# Reading a nanobody interface on an anti-sigma factor antagonist

A phenylalanine on a β-strand was the only aromatic residue in this site, which spanned strands, loops and a helical face of an anti-sigma factor antagonist from Nocardioides. The binder was a 125-residue nanobody. All structures and outcomes here were computed, and none was checked by experiment.

Target sequence: MQTTRTFTMAVSGDLDLEGALRLREAVCRQLAPDVAADVTMDLTDVRFIDCSGVGALLWTRRRVRDSGGTLVLSGGNRSVTRLLHPLGLSAVLSETRRLA

Starting nanobody: QVQLVESGGGSVQAGGSLRLSCAASGKTDSITALGWFRQAPGKEREGVAALDVVYNITYYADSVKGRFTVSLDNAKNTVYLQMNSLKPEDTALYYCAARTSRRGRALDPEDYDYWGQGTQVTVSA

Co-folded model of the target and the binder:
Amino acid sequence: MQTTRTFTMAVSGDLDLEGALRLREAVCRQLAPDVAADVTMDLTDVRFIDCSGVGALLWTRRRVRDSGGTLVLSGGNRSVTRLLHPLGLSAVLSETRRLA
Amino acid sequence: QVQLVESGGGSVQAGGSLRLSCAASGKTDSITALGWFRQAPGKEREGVAALDVVYNITYYADSVKGRFTVSLDNAKNTVYLQMNSLKPEDTALYYCAARTSRRGRALDPEDYDYWGQGTQVTVSA
């Protein structure tokens, strides 16, 4: 039985029009139609995101889900996470935040 | 047309750190991705971490996320793998690889054209 591929994509800089286009292209190259992939998208180094970037993330979630996998977002600064929360794209908190 | 030389392997106790280096030479302008792969005895070669130079995106296998970091020094044509919080399961022969094709998956060894000789990493419990 073929195992689900699991990997992390670490994105940096701005998820504006240009960044969104680059992200869509990168995702297309990483996913196969017949192979499920569980993808973590690490937004720790993303400085800015606009509607184009959000669109690319939503598109990615749909693409990964259609492959049979799951997209999880992690990291991201406050402005990024505030934009993503109303859209159901909540960033996953790191386990390192479980301090006493 | 691309030559790759790894260095920095060695033995370390669990919880320790190592930094691998891979110096690239030859037609380095043609490189579209640089990746680190590993092979433990009796297992298939697997992707560990890679940098896509075209899209400037870094990829990590789930087993190393949060512990390993790949980076590139363009001035020296050298890619690094910083390995922290090492576990005995990380013991393997580590390879640097380069892709010159514009297509390919970041962590799939079949999509890489040029390979180094490998450097051994051994992690003791």

Numbering runs sequentially along each chain and follows no antibody scheme. Each variant was built on the current lead, the best design up to that point, and compared with it.

## Variant 1

N to I at position 56 and T to I at position 58 in CDR2, with L to I at position 107 in CDR3, were expected to hurt greatly. In the lead, T58 paired backbones with target A10, while N56 and L107 only grazed target S12 and F7. The variant had no reliable placement on the target, leaving the cause unclear.

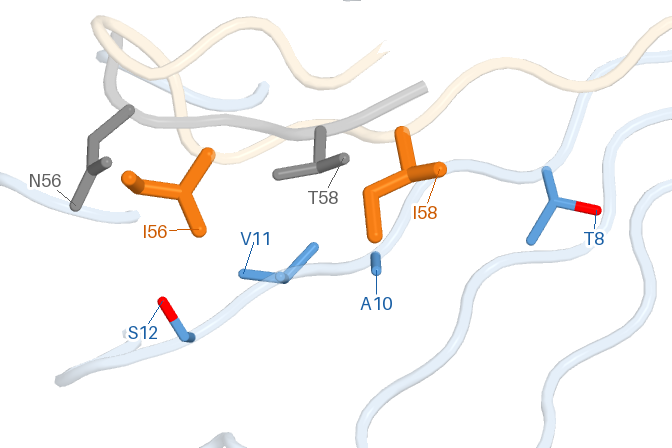
T to I at position 58 and N to I at position 56 near target T8, A10, V11 and S12, with old side chains gray, new ones orange and target residues blue. Each close-up shows one of several predicted models, with close polar atoms joined by dashes; the text counts only contacts that most of the models share.

## Variant 2

With Y to K at position 55 in CDR2, plus R to K at position 103 and R to Q at position 105 in CDR3, a much weaker binder was expected. Y55 had lain against target R22, E25, A26 and R29, hydrogen bonding to R29. Binder R103 had sat near R29, and R105 near target R5 and Q30. No dependable complex emerged. Lysine may suit an arginine-rich helix poorly, but it was not tested alone.

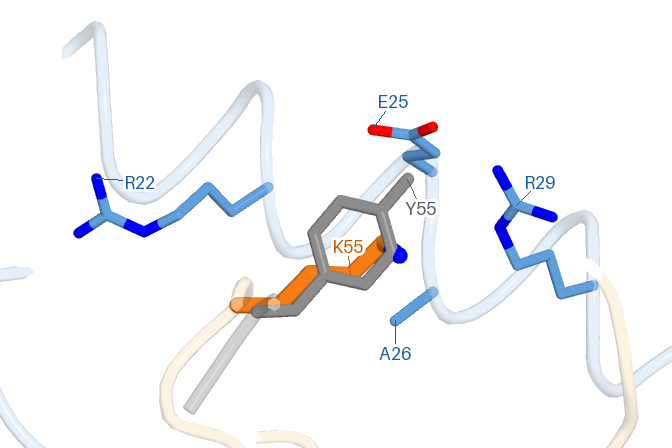
Y to K at position 55 beside target R22, E25, A26 and R29.

## Variant 3

Y to W at position 55, R to Q at position 102 and R to Y at position 105 underperformed badly in silico. The replacements enlarged the ring facing the target helix and altered CDR3, where R102 had made a backbone hydrogen bond to target R29. The binding mode became uncertain, and no single replacement could be blamed.

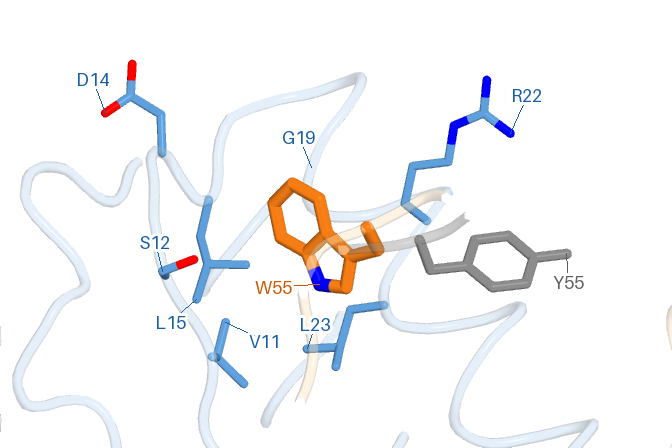
Y to W at position 55, drawn with target V11, S12, D14, L15, G19, R22 and L23.

## Variant 4

I to V at position 57, T to P at position 58 and L to F at position 107 were expected to weaken binding sharply. I57 had rested on target M9, next to the pairing of T58 with target A10. Proline lacks a backbone NH and fits strands poorly, which may explain why no credible complex was found, though the other replacements could have contributed.

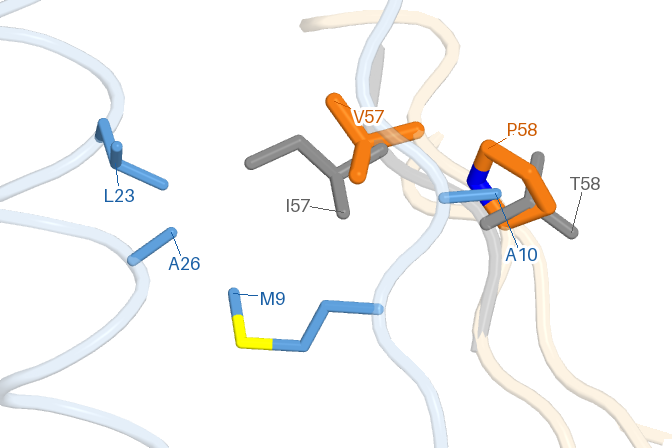
I to V at position 57 and T to P at position 58, laid onto the lead's pose near target M9, A10, L23 and A26.

## Variant 5

Y to R at position 59 in CDR2 and A to D at position 106 in CDR3 were expected to hurt severely. Y59 had bridged target F7, M9 and Q30, and the backbone of A106 had hydrogen bonded to Q30. The variant could not be placed reliably, perhaps because charged groups are costly to bury near this largely nonpolar patch.

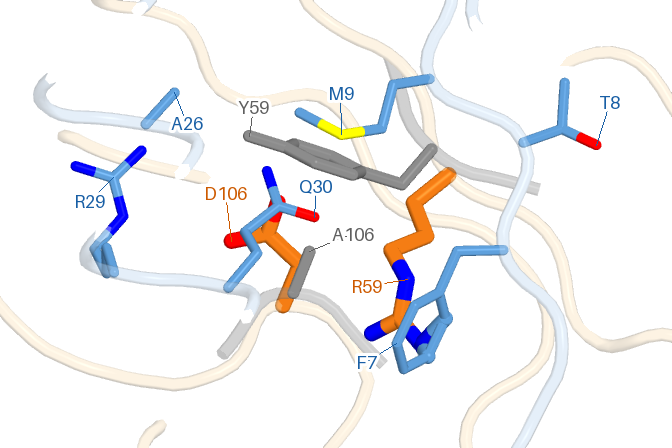
Y to R at position 59 and A to D at position 106 among target F7, T8, M9, A26, R29 and Q30.

## Variant 6

Y to N at position 59, on its own, gave a far weaker predicted binder. The ring's contacts with target F7, M9 and Q30 gave way to an unresolved binding mode. A short polar side chain probably could not cover that surface.

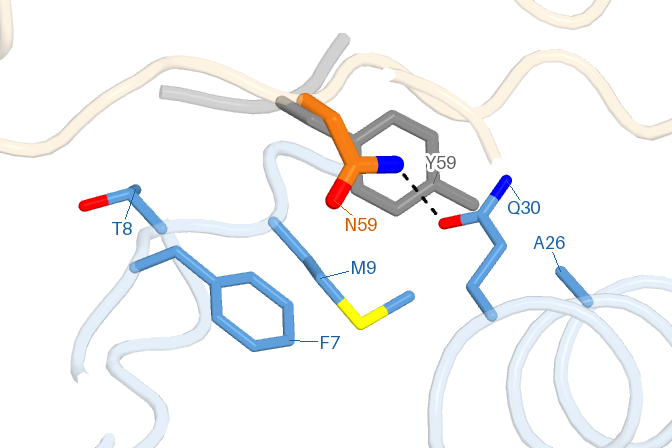
Y to N at position 59 near target F7, T8, M9, A26 and Q30.

## Variant 7

R to H at position 105 fell far below the lead in silico. R105 had leaned on target Q30 while sitting close to the like charge of target R5. Histidine should have eased that repulsion, yet no trustworthy complex formed, so removing the charge was apparently not enough.

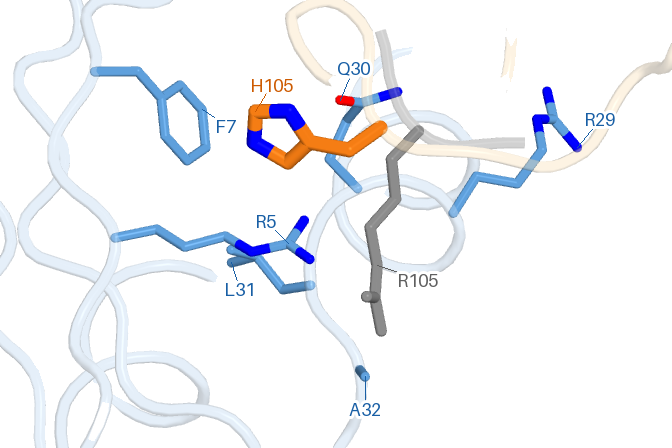
R to H at position 105 near target R5, F7, R29, Q30, L31 and A32.

## Variant 8

V to I at position 53 in CDR2, with R to Q at position 99 and R to Y at position 105 in CDR3, outperformed the lead in silico. Positions 53 and 99 made no lasting target contact before or after. Y105 kept the contact with target Q30 and lay against R5, while binder G104 gained a backbone hydrogen bond to Q30.

A broad neutral ring can rest on an arginine without repelling it, a plausible source of the gain. However, Y105 was never tested alone and had also appeared in variant 3. All three replacements were carried forward.

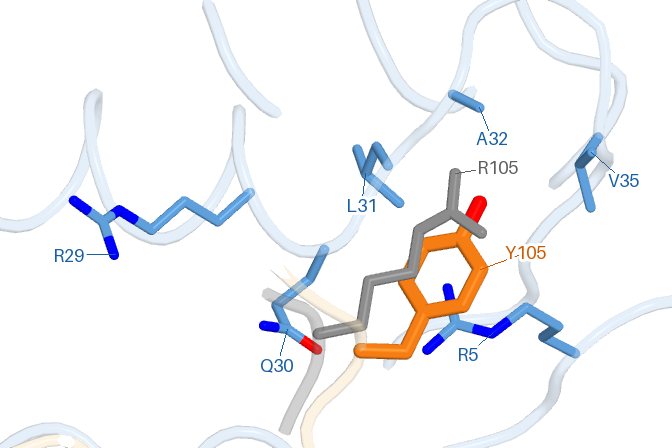
R to Y at position 105 near target R5, R29, Q30, L31, A32 and V35.

## Variant 9

I to W at position 57 and Y to I at position 59 were expected to hurt. I57 had touched target M9 and L23, whereas W57 lay along A26, R29 and Q30 and hydrogen bonded to E25. I59 kept target F7 and Q30 but lost M9, and binder Y55 lost target A26. The new helix contacts seemingly did not make up for uncovering M9.

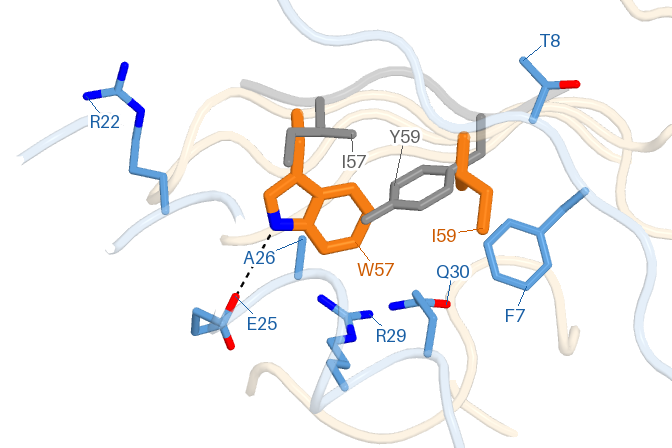
I to W at position 57 and Y to I at position 59 with target F7, T8, R22, E25, A26, R29 and Q30.

## Variant 10

A weaker binder was expected from Y to F at position 55 and Y to L at position 59. F55 kept target R22, E25 and A26 and added R29, while L59 held F7 and Q30 but lost M9. Binder I57 reached target A26, and binder D52 gained a hydrogen bond to Q30 as G104 lost its own. Again, an aliphatic residue at position 59 seemed unable to span the patch, though the missing hydroxyl at 55 may also have mattered.

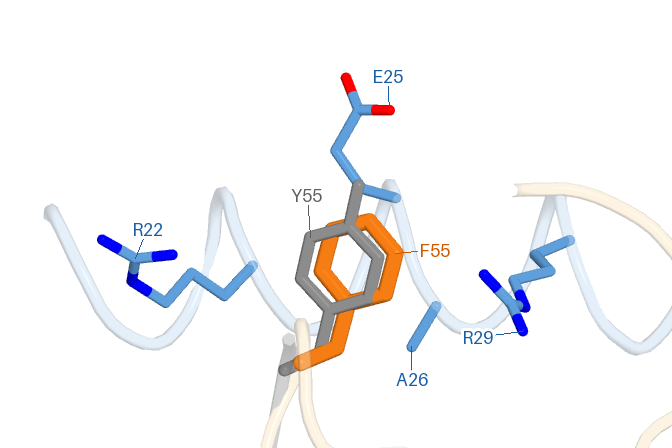
Y to F at position 55 against target R22, E25, A26 and R29.

## Variant 11

Y to W at position 55, N to H at position 56 and Y to E at position 105 underperformed heavily in silico. In the lead, Y55 met the target helix, N56 brushed target S12, and Y105 covered target R5 and Q30. Glutamate might have paired with R5, but the variant found no convincing placement, and the cause could not be isolated.

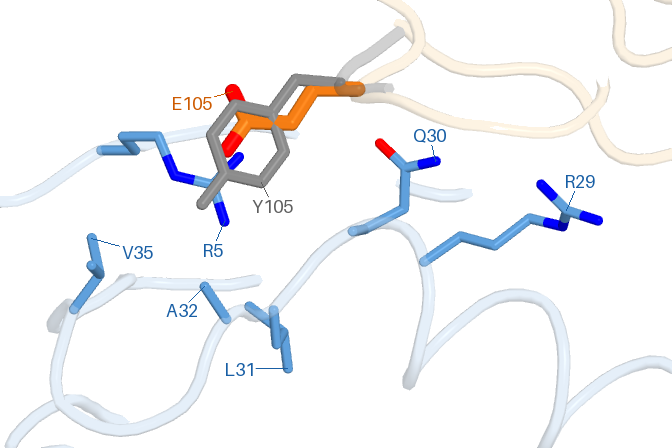
Y to E at position 105 near target R5, R29, Q30, L31, A32 and V35.

## Variant 12

T to R at position 58 was expected to help. Both residues paired backbones with target A10, so the contacts at this stage did not explain the gain. Arginine, unlike proline, keeps the backbone NH available for strand pairing. This variant became the current lead.

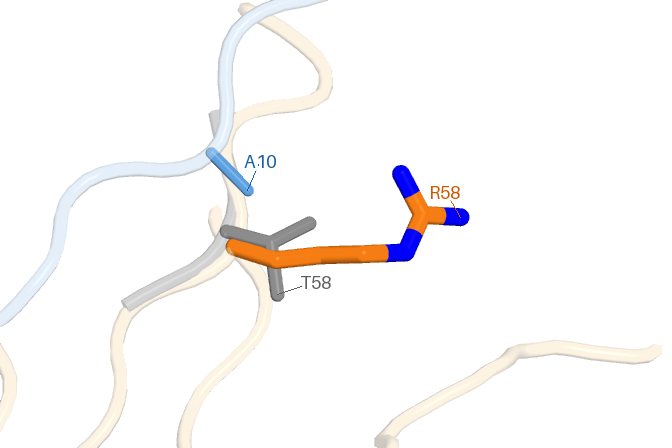
T to R at position 58 beside target A10.

## Variant 13

Y to V at position 55, Y to V at position 105 and A to T at position 106 made for a much weaker predicted binder. Y55 had covered target R22, E25 and A26, Y105 now rested on target R5 and F7, and A106 had bonded to Q30 through its backbone. No well-defined complex remained, possibly because small branched side chains could not replace the rings.

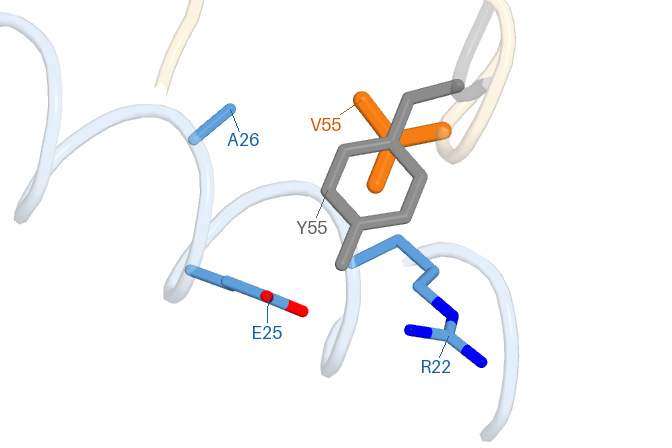
Y to V at position 55 facing target R22, E25 and A26.

## Variant 14

T to V at position 100 and A to M at position 106, both in CDR3, were expected to give a stronger binder. Position 100 stayed clear of the target. M106 kept the backbone hydrogen bond to target Q30 and also nestled against that residue, while framework Y60 gained contact with target T8. The longer, flexible side chain probably filled spare room, although V100 may have helped indirectly. Both replacements were kept.

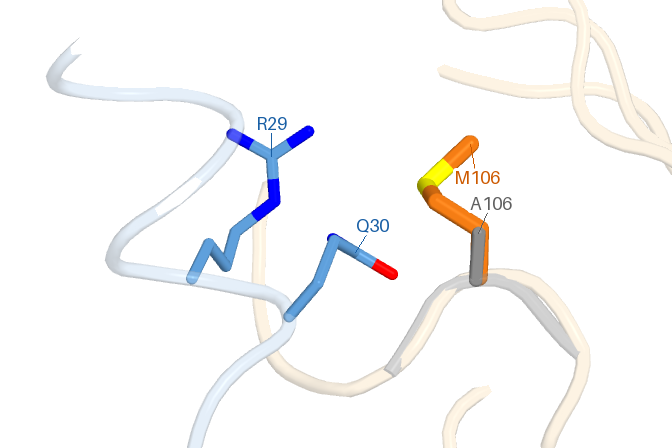
A to M at position 106 near target R29 and Q30.

## Variant 15

R to W at position 103 underperformed in silico. R103 had only skimmed target R29, whereas W103 pressed against it. Binder Y55 gained target A26, Y105 traded F7 for Q30, and K65 traded its hydrogen bond to T40 for contact with T8. Binder R102 also lost a salt bridge with target E25. These losses apparently outweighed the added packing.

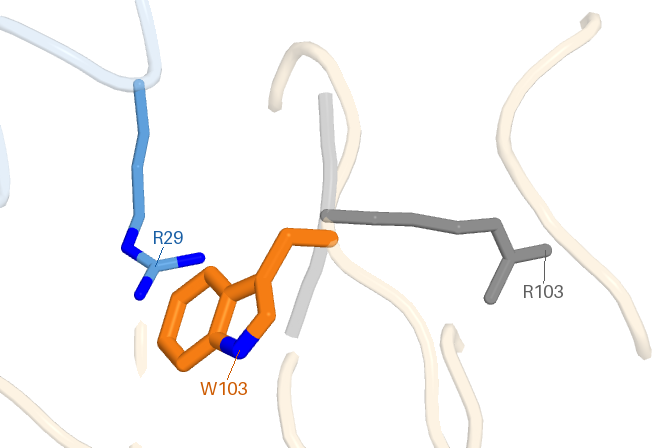
R to W at position 103 beside target R29.

## Variant 16

G to K at position 104 was expected to hurt. K104 retained the backbone hydrogen bond to target Q30, touched R29 and bonded to the L31 backbone. Binder R103 gained a backbone bond to R29, and Y55 reached target A26. However, R102 lost its salt bridge with E25, Y105 moved from F7 to Q30, and M106 no longer nestled against Q30. Replacing glycine may have shifted the loop at its neighbours' expense.

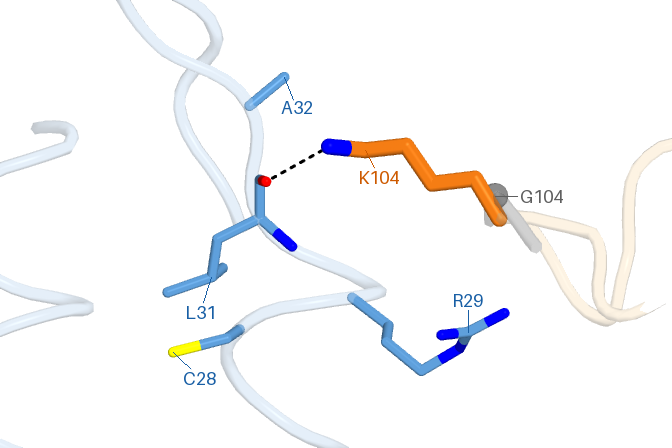
G to K at position 104 near target C28, R29, L31 and A32.

## What the target wanted

Variant 14 was the best design overall, with a confidently modelled interface, and was expected to be a far stronger binder than the start. It carried I53, R58, Q99, V100, Y105 and M106.

Final nanobody: QVQLVESGGGSVQAGGSLRLSCAASGKTDSITALGWFRQAPGKEREGVAALDIVYNIRYYADSVKGRFTVSLDNAKNTVYLQMNSLKPEDTALYYCAAQVSRRGYMLDPEDYDYWGQGTQVTVSA

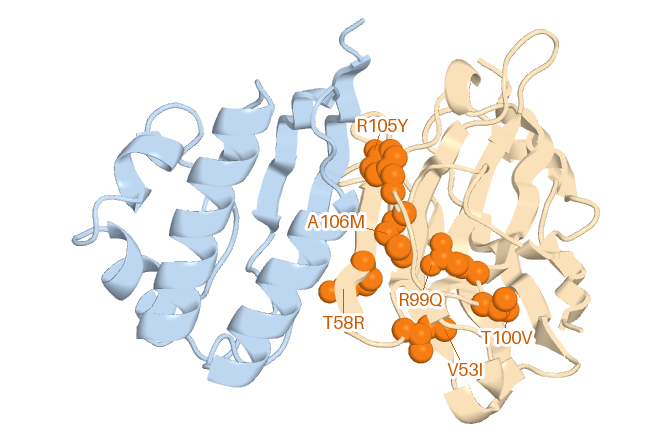
The final complex, with the target pale blue, the binder pale orange and side chains that differ from the start as orange spheres.

Along the target strand, the predictions favored backbone pairing of binder positions 58 and 60 with A10 and T8, supported by framework D62 on T6 and K65 on T40. Arginine suited position 58 and, in the final model, formed a salt bridge with target D45, a possible reason for its benefit. Nearby, binder N56 hydrogen bonded to target S12.

At the centre, they favored tyrosine at position 59 across target F7, M9 and Q30, with I57 also covering M9. On the helix, binder Y55 lay against R22 and E25, while D52 and R102 formed salt bridges with R29 and E25 respectively. In CDR3, the preferred combination was tyrosine at 105 on target R5 and F7, glycine at 104, and methionine at 106 against target Q30.

The predictions argued against asparagine at 59, histidine at 105, tryptophan at 103 and lysine at 104, each tested alone. Other replacements of Y59 or Y55, and proline at 58, fared poorly only in combinations, so those warnings were less certain. Extra contacts were not favored when they came at the cost of existing ones with target M9, F7 or E25.